The target is an OmpA family protein from Gemmatimonadetes.

Target sequence: MAAMEAGDFTAARELLERAVSDYPGTTCADSAPADIERAMDGEAIVARIHFDYNESAITDDAAAILQNKADALRDRSGIRLRVEGHCDERGSLEYNQALGLRRAQAAVDYLSSLGLDAARFDVVTFGEEMPLTRGSNESAWRQNRRGEFVITDGDI

Starting binder sequence: MIIDLEGMSLEEQEEAIERFYEENKDDPEKIEEALDELMKAGVSFKILILALMFLFEARERAAARRQ

Predicted structure:
């Protein structure tokens, strides 16, 4: 069974909002506020971060995402994540395996600085080998320079 | 219980929900009753959302037939 991704949580939130709007007074509409919160936490927990070229430093945008992620994770102690480091195609495979690892570790270090137990996170690297978007252009490269967060244990 | 998922893996639960929907897609009230039972049973978030999606699909089918 595949883990829920950000789009799955967004679709879930939208569906729950429809239940409240279109079918008030039903059991699902009455419970929807709590379930909307679950979907929003899921969105935050699996949200990607991005890195500048050849960098593993956490950018301001990435820090904001990691802060929201930490807030969602703080009250959901059963959730474990795989944190994946990814790179664009430029550079050797060996260089990008190491860069990806530094990116994933930087994300976990940041989450730990926000009070989360590092043991909740499994760090892996894929280097350049799992592009989100194919293309030899800055648009594709920006999307590929990323950290991915996959729920591996626990239920939202 | 209209649908009982006890003892099933998540994959088995998904298959059971899909089968239930195929058998009952013209009866949105029965699907809603099943959803209520699943909510009381405390199923995983993924199963809850799958069942809710099927309820909406059944309701849309019913609305389309009234045209």
């Amino acid at each position: 069974m595949a883990a829920m991704e950000a789009g799955d949580f967004t679709a879930a939130r939208e569906l729950l909002e429809r239940a409240v709007s279109d079918y008030p007074g039903t059991t699902c509409a009455d419970s929807a506020p709590a379930d909307i919160e679950r979907a929003m936490d899921g969105e935050a927990i699996v949200a990607r971060i991005h890195f500048d070229y050849n960098e593993s430093a956490i950018t301001d945008d990435a820090a904001a995402i990691l802060q929201n992620k930490a807030d969602a994770l703080r009250d959901r102690s059963g959730i474990r994540l795989r944190v994946e480091g990814h790179c664009d195609e430029r550079g050797s495979l060996e260089y990008n395996q190491a860069l990806g690892l530094r990116r994933a570790q930087a994300a976990v270090d940041y989450l730990s600085s926000l009070g989360l137990d590092a043991a909740r996170f499994d760090v892996v690297t894929f280097g350049e080998e799992m592009p989100l978007t194919r293309g030899s252009n800055e648009s594709a490269w920006r999307q590929n320079r990323r950290g991915e967060f996959v729920i591996t244990d626990g239920d939202i | 219980m209209i649908i009982d998922l006890e003892g099933m893996s998540l994959e088995e639960q998904e298959e059971a929900i899909e089968r239930f929907y195929e058998e009952n897609k013209d009866d949105p009230e029965k699907i809603e009753e099943a959803l209520d039972e699943l909510m009381k049973a405390g199923v995983s978030f993924k199963i809850l959302i799958l069942a809710l999606m099927f309820l909406f699909e059944a309701r849309e089918r019913a609305a389309a037939r009234r045209q």

Every structure and outcome described here comes from a model's prediction, not from an experiment.

Trial 1, F45->Q + L48->Q + F56->D, is predicted to bind far more loosely than the reference (the best design so far, here the starting binder) and is dropped. All three sites lie on binder helix 3. Originally F45 nestles among target M4, F9, A12, D35, R38 and A39, L48 grazes target D35 and R38, and F56 covers target L15, R18, A19 and Y23. Polar replacements probably forfeit this nonpolar burial, but the variant cannot be placed reliably.

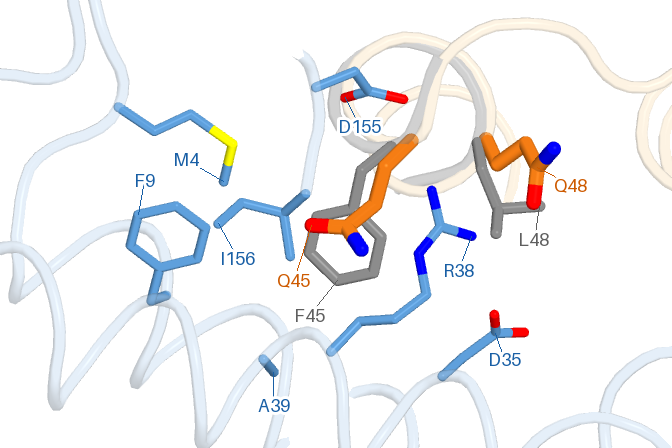
F45->Q + L48->Q overlaid on the earlier pose near target M4, F9, D35 and R38, with old side chains gray, new ones orange and target residues blue. Only one of the repeated predictions is pictured each time, with dashes for its possible hydrogen bonds; some don't hold up in repeat predictions, and the text doesn't count them.

For trial 2, F56->L + E60->D, the prediction is that binding goes up. Leucine reaches the same four target residues as phenylalanine, so a ring appears unnecessary. One turn along, the shorter D60 keeps the salt bridge to target R18 and adds a hydrogen bond to target Y23, although binder L35 loses target C28. Either mutation could supply the gain, and both enter the reference.

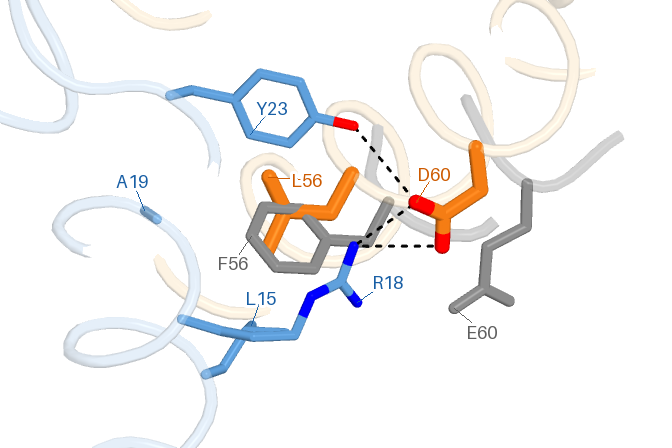
F56->L + E60->D beside target L15, R18, A19 and Y23.

Once trial 3 puts L55->N + L56->Y in the sequence, expected affinity is far lower. Binder L55 rests against target C28, whereas the polar asparagine finds no lasting partner. Tyrosine at 56 retains target L15, A19 and Y23 but misses R18. Either loss may matter, and both leucines stay.

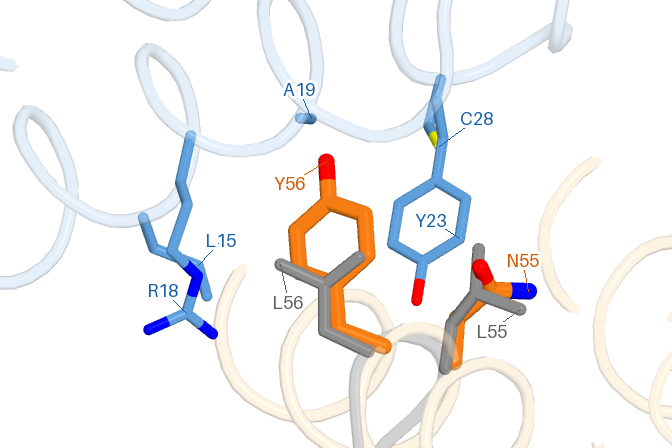
L55->N + L56->Y with target L15, R18, A19, Y23 and C28.

Applied to the reference in trial 4, E11->H + I49->Y strongly disfavors predicted binding. Histidine gives up only a glancing contact between helix 1 and target M1. On helix 3, I49 fits against target A12 and L16; tyrosine leaves L16 and spreads across M4, A11, A12 and L15, while binder F45 loses target D35. The ring may be too bulky here, and neither mutation is kept.

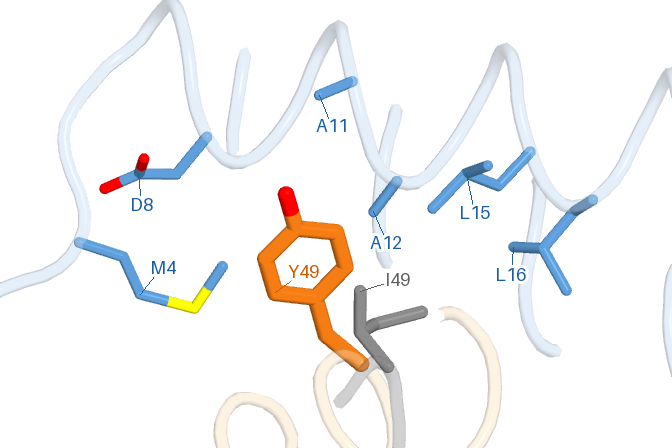
I49->Y among target M4, A11, A12, L15 and L16.

Within the binder, the F45->Y + K46->V change of trial 5 decreases computed affinity and is set aside. Tyrosine preserves the phenylalanine's contacts and adds hydrogen bonds to the backbone of target D35 and A39. Valine still meets target M4 but cannot make lysine's hydrogen bond to the target A2 backbone. That loss, or the cost of burying a hydroxyl, may outweigh the new bonds.

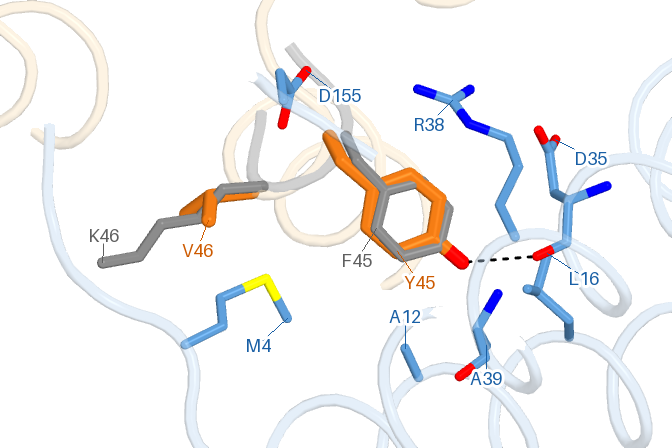
F45->Y + K46->V near target M4, D35, R38 and A39.

Trial 6, L38->M + L56->E, gives a binder modelled as looser than the reference, which stands. Binder position 38 makes no persistent contact in either form. Glutamate at 56 hydrogen-bonds to target Y23, but abandons R18 and A19 and brings its charge near target D22. Binder D60 also loses its salt bridge. Repulsion and poorer packing plausibly outweigh new helix 2 contacts with target T27 and C28.

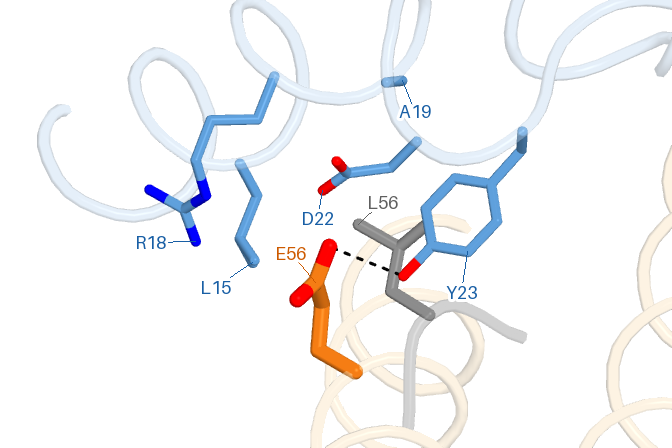
L56->E beside target L15, R18, D22 and Y23.

The call for trial 7, E6->S + R59->F, is that predicted binding rises, and both mutations are carried forward. Binder loop position 6 has no stable target partner before or after. On helix 3, arginine lies against target Y23 alone, while phenylalanine spans Y23 and T26. This broader, uncharged contact is the likelier cause, though it is not tested alone.

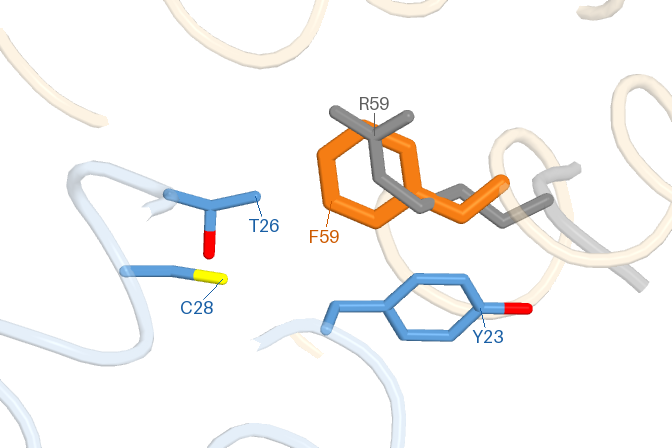
R59->F with target Y23, T26 and C28.

With I49->W + A51->M + F59->K in place for trial 8, expected affinity is much lower, and the variant is discarded. No dependable bound arrangement emerges, so only the old contacts offer clues. Tryptophan may crowd target A12 and L16, and lysine removes the ring from target Y23 and T26. Binder A51 has no regular target contact to lose.

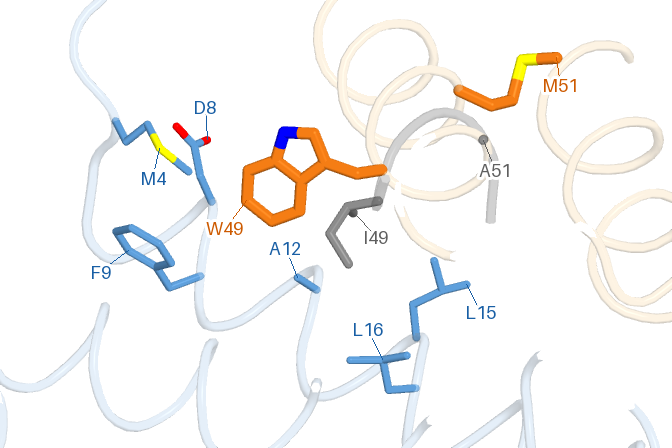
I49->W + A51->M near target M4, A12, L15 and L16.

Applied in trial 9, L56->Y + F59->V is predicted to be neutral for binding, leaving the reference unchanged. Tyrosine gains hydrogen bonds to target D22 and the backbone of R18 and A19, while the small valine loses target T26 and only brushes R18 and Y23. Gains and losses may cancel as helix 2 contacts also rearrange. Tyrosine at 56 thus seems tolerable in some settings.

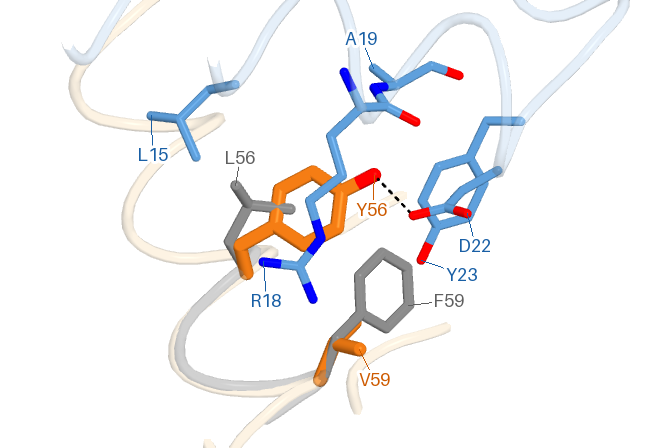
L56->Y + F59->V near target R18, A19, D22 and Y23, with the old binder overlaid on the new pose.

In trial 10, the E32->D + F59->L change decreases modelled affinity and is not retained. Locally, contacts grow: aspartate on helix 2 adds hydrogen bonds to target T27 and the C28 backbone, and leucine still covers target Y23 and T26. Farther away, however, binder F45 and K46 lose their hydrogen bonds to target D155 and A2, and binder I49 leaves target L16. Gains at one end may come at the other's expense.

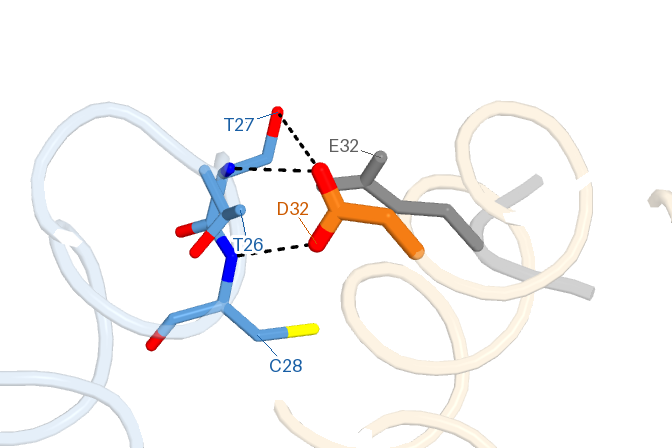
E32->D beside target T26, T27 and C28.

Trial 11, F45->L + L56->M + F59->W, is expected to bind far more loosely, so the reference holds. Leucine at 45 loses target D35, and its backbone hydrogen bond shifts from target D155 to I156. Methionine misses target A19, tryptophan keeps target Y23 and T26, and binder D60 loses its salt bridge to target R18. All three replacements are hydrophobic, suggesting that shape matters too.

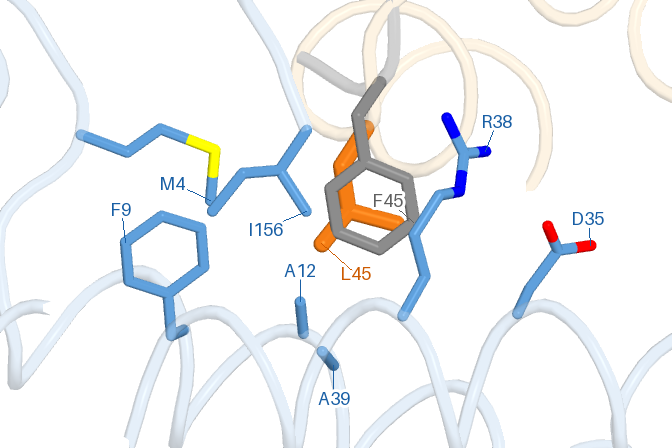
F45->L among target M4, F9, D35, R38 and I156.

For trial 12, L55->I + F59->Q, computed binding is sharply down, and both mutations are dropped. Isoleucine, branched closer to the backbone than leucine, scarcely reaches target C28. Glutamine keeps target Y23 but not T26. Together they probably thin the nonpolar cover over this stretch of the target.

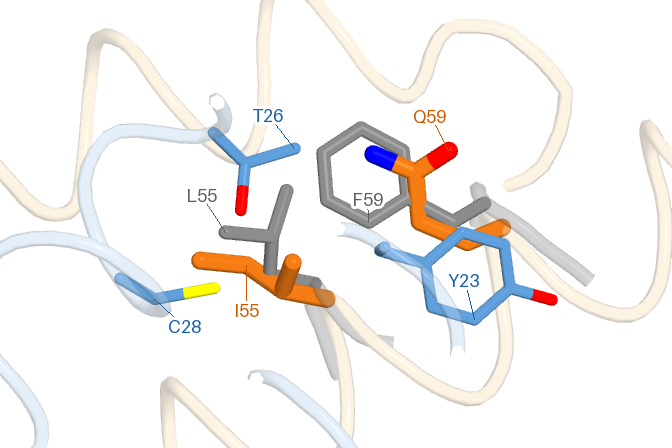
L55->I + F59->Q with target Y23, T26 and C28.

Once trial 13 introduces L48->V + F59->Y, predicted affinity is lower. The shorter valine gives up a faint contact with target R38, tyrosine meets target Y23 and T26 as phenylalanine does, and binder F45 parts from target A12. These small differences do not clearly explain the result. The reference stays.

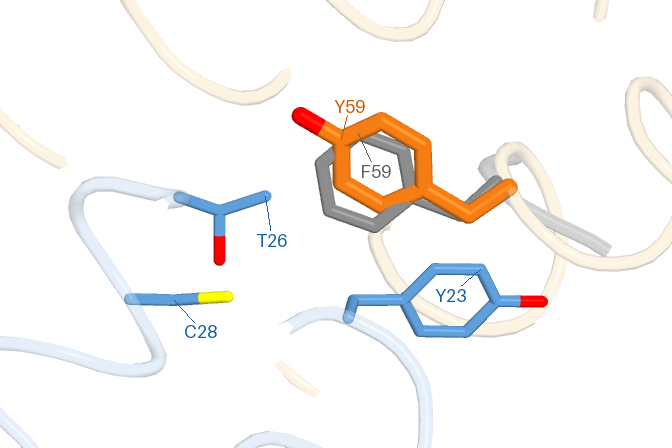
F59->Y near target Y23, T26 and C28.

Applied to the reference in trial 14, K46->S + D60->E disfavors modelled binding and is left behind. Serine still touches target M4 but lacks lysine's reach to the A2 backbone. Glutamate keeps the salt bridge to target R18 yet loses the hydrogen bonding to Y23. Side-chain length appears to matter for these polar contacts, though the two effects cannot be separated.

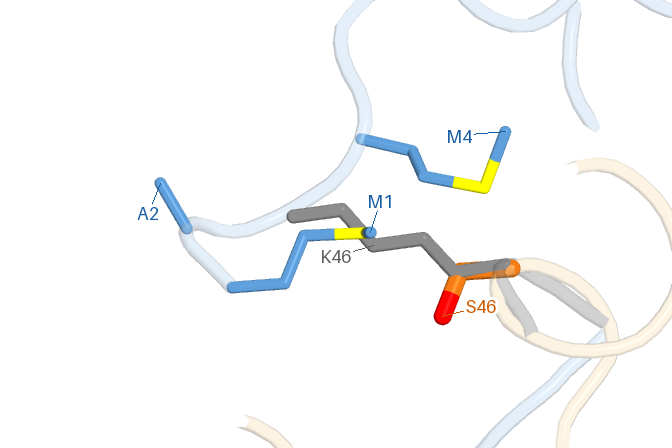
K46->S beside target M1, A2 and M4.

Within the binder, trial 15's M39->K + L48->I + A63->R increases predicted affinity and becomes the reference. On helix 2, methionine merely skims target S31, whereas lysine hydrogen-bonds to it and forms a salt bridge with target D35. Binder I48 remains peripheral. Arginine at 63 lies along target Y23 and hydrogen-bonds to it, where alanine hardly reaches. These additions apparently outweigh any repulsion from nearby target R18.

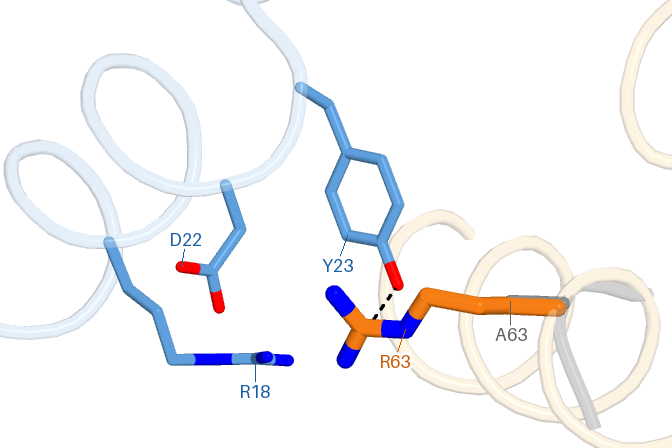
A63->R with target R18, D22 and Y23.

Trial 16, E32->D + L35->Y, is computed to bind on par with the reference and is not adopted. The shorter aspartate keeps the hydrogen bond to the target C28 backbone but lets go of T27. Tyrosine settles against target C28, which leucine only grazes. The two helix 2 mutations may offset each other.

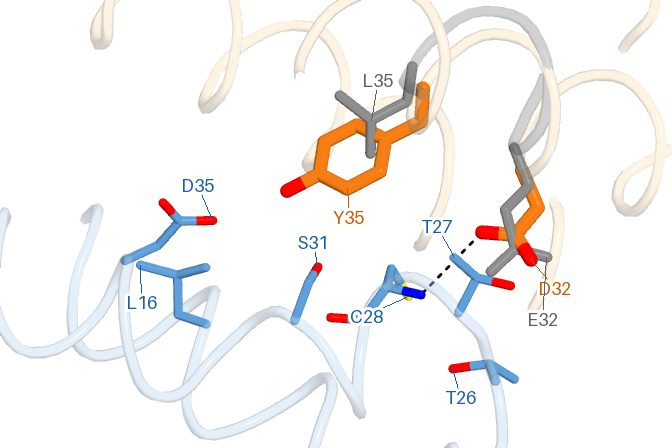
E32->D + L35->Y near target T27, C28 and S31.

The call for trial 17, F45->Y + F59->W, is a large fall in predicted binding, and neither is kept. Tyrosine gains target A12 but loses D35, A39 and the hydrogen bond to D155. Tryptophan extends to target C28, while binder L52 loses that residue and binder I49 loses target L16. Two enlarged rings may unseat the middle of helix 3.

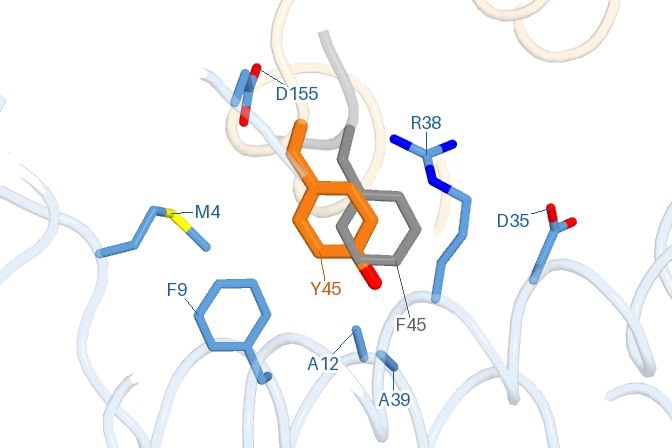
F45->Y among target F9, A12, D35, A39 and D155.

With L10->Y + E32->T + I49->G in the sequence for trial 18, expected affinity is lower, and the reference remains. Tyrosine has less contact than leucine with target M1. Threonine touches target T27 without glutamate's hydrogen bonds to the T27 and C28 backbone. Glycine removes the side chain that meets target A12 and L16, and binder F45 loses target M4, D35 and D155. Any of these losses could contribute.

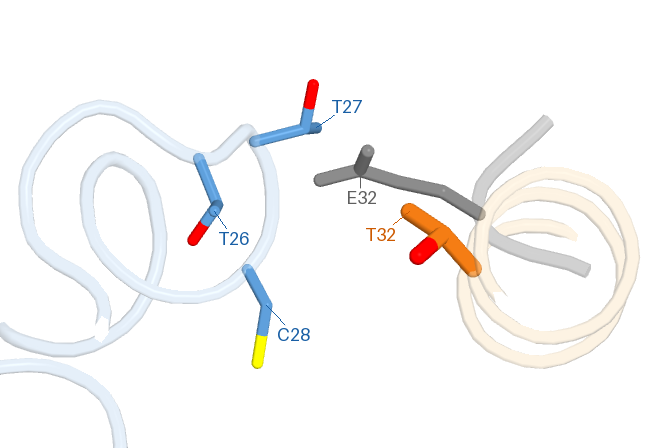
E32->T beside target T26, T27 and C28.

Applied in trial 19, F45->Y + R63->K disfavors computed binding and is not carried forward. Tyrosine again hydrogen-bonds to the backbone of target D35 and A39, but binder I49 loses target L16. Lysine keeps arginine's charge without its flat guanidinium group, and has only a faint contact with target Y23. The added hydrogen bonds apparently fail to compensate.

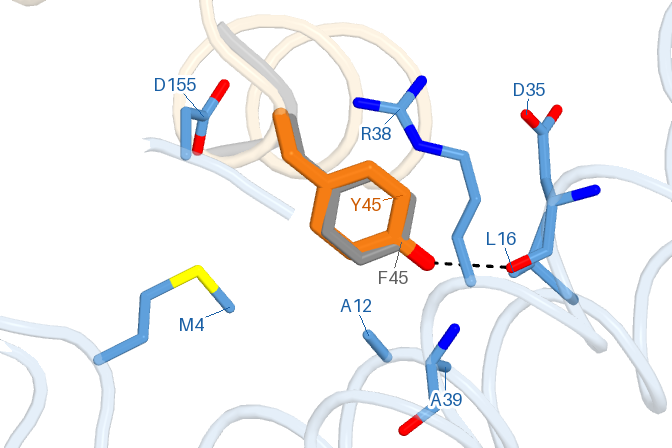
F45->Y near target M4, L16, D35 and A39.

The best design overall is that of trial 15, predicted to bind far better than the start, with a confidently modelled interface. It carries E6->S + M39->K + L48->I + F56->L + R59->F + E60->D + A63->R.

Final binder sequence: MIIDLSGMSLEEQEEAIERFYEENKDDPEKIEEALDELKKAGVSFKIIILALMFLLEAFDRARARRQ

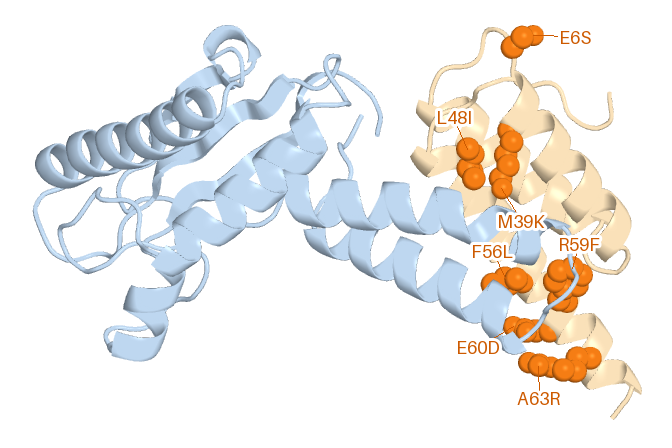
The whole final complex, with the target pale blue, the binder pale orange and side chains that differ from the start as orange spheres.

Against this target, the predictions favor a closely fitted hydrophobic face on binder helix 3. It places phenylalanine at 45 among target M4, F9, D35, R38 and A39, isoleucine at 49 against target A12 and L16, leucines at 52, 55 and 56 across target L15, L16, A19 and C28, and phenylalanine at 59 over target Y23 and T26. The case for binder L52 rests on contacts alone, since it is never mutated.

Around this face, they favor polar side chains of suitable reach: glutamate at 32 for the target T27 and C28 backbone, lysine at 39 for target S31 and D35, lysine at 46 for the target A2 backbone, aspartate at 60 for target R18 and Y23, and arginine at 63 for target Y23.

They disfavor variants that replace binder F45, even with tyrosine, put a large ring or glycine at 49, replace leucine at 55, or place an acid at 56 near target D22. Extra hydrogen bonds often fail to help when packing is lost elsewhere. Because every trial combines mutations, each preference for a single position remains an inference.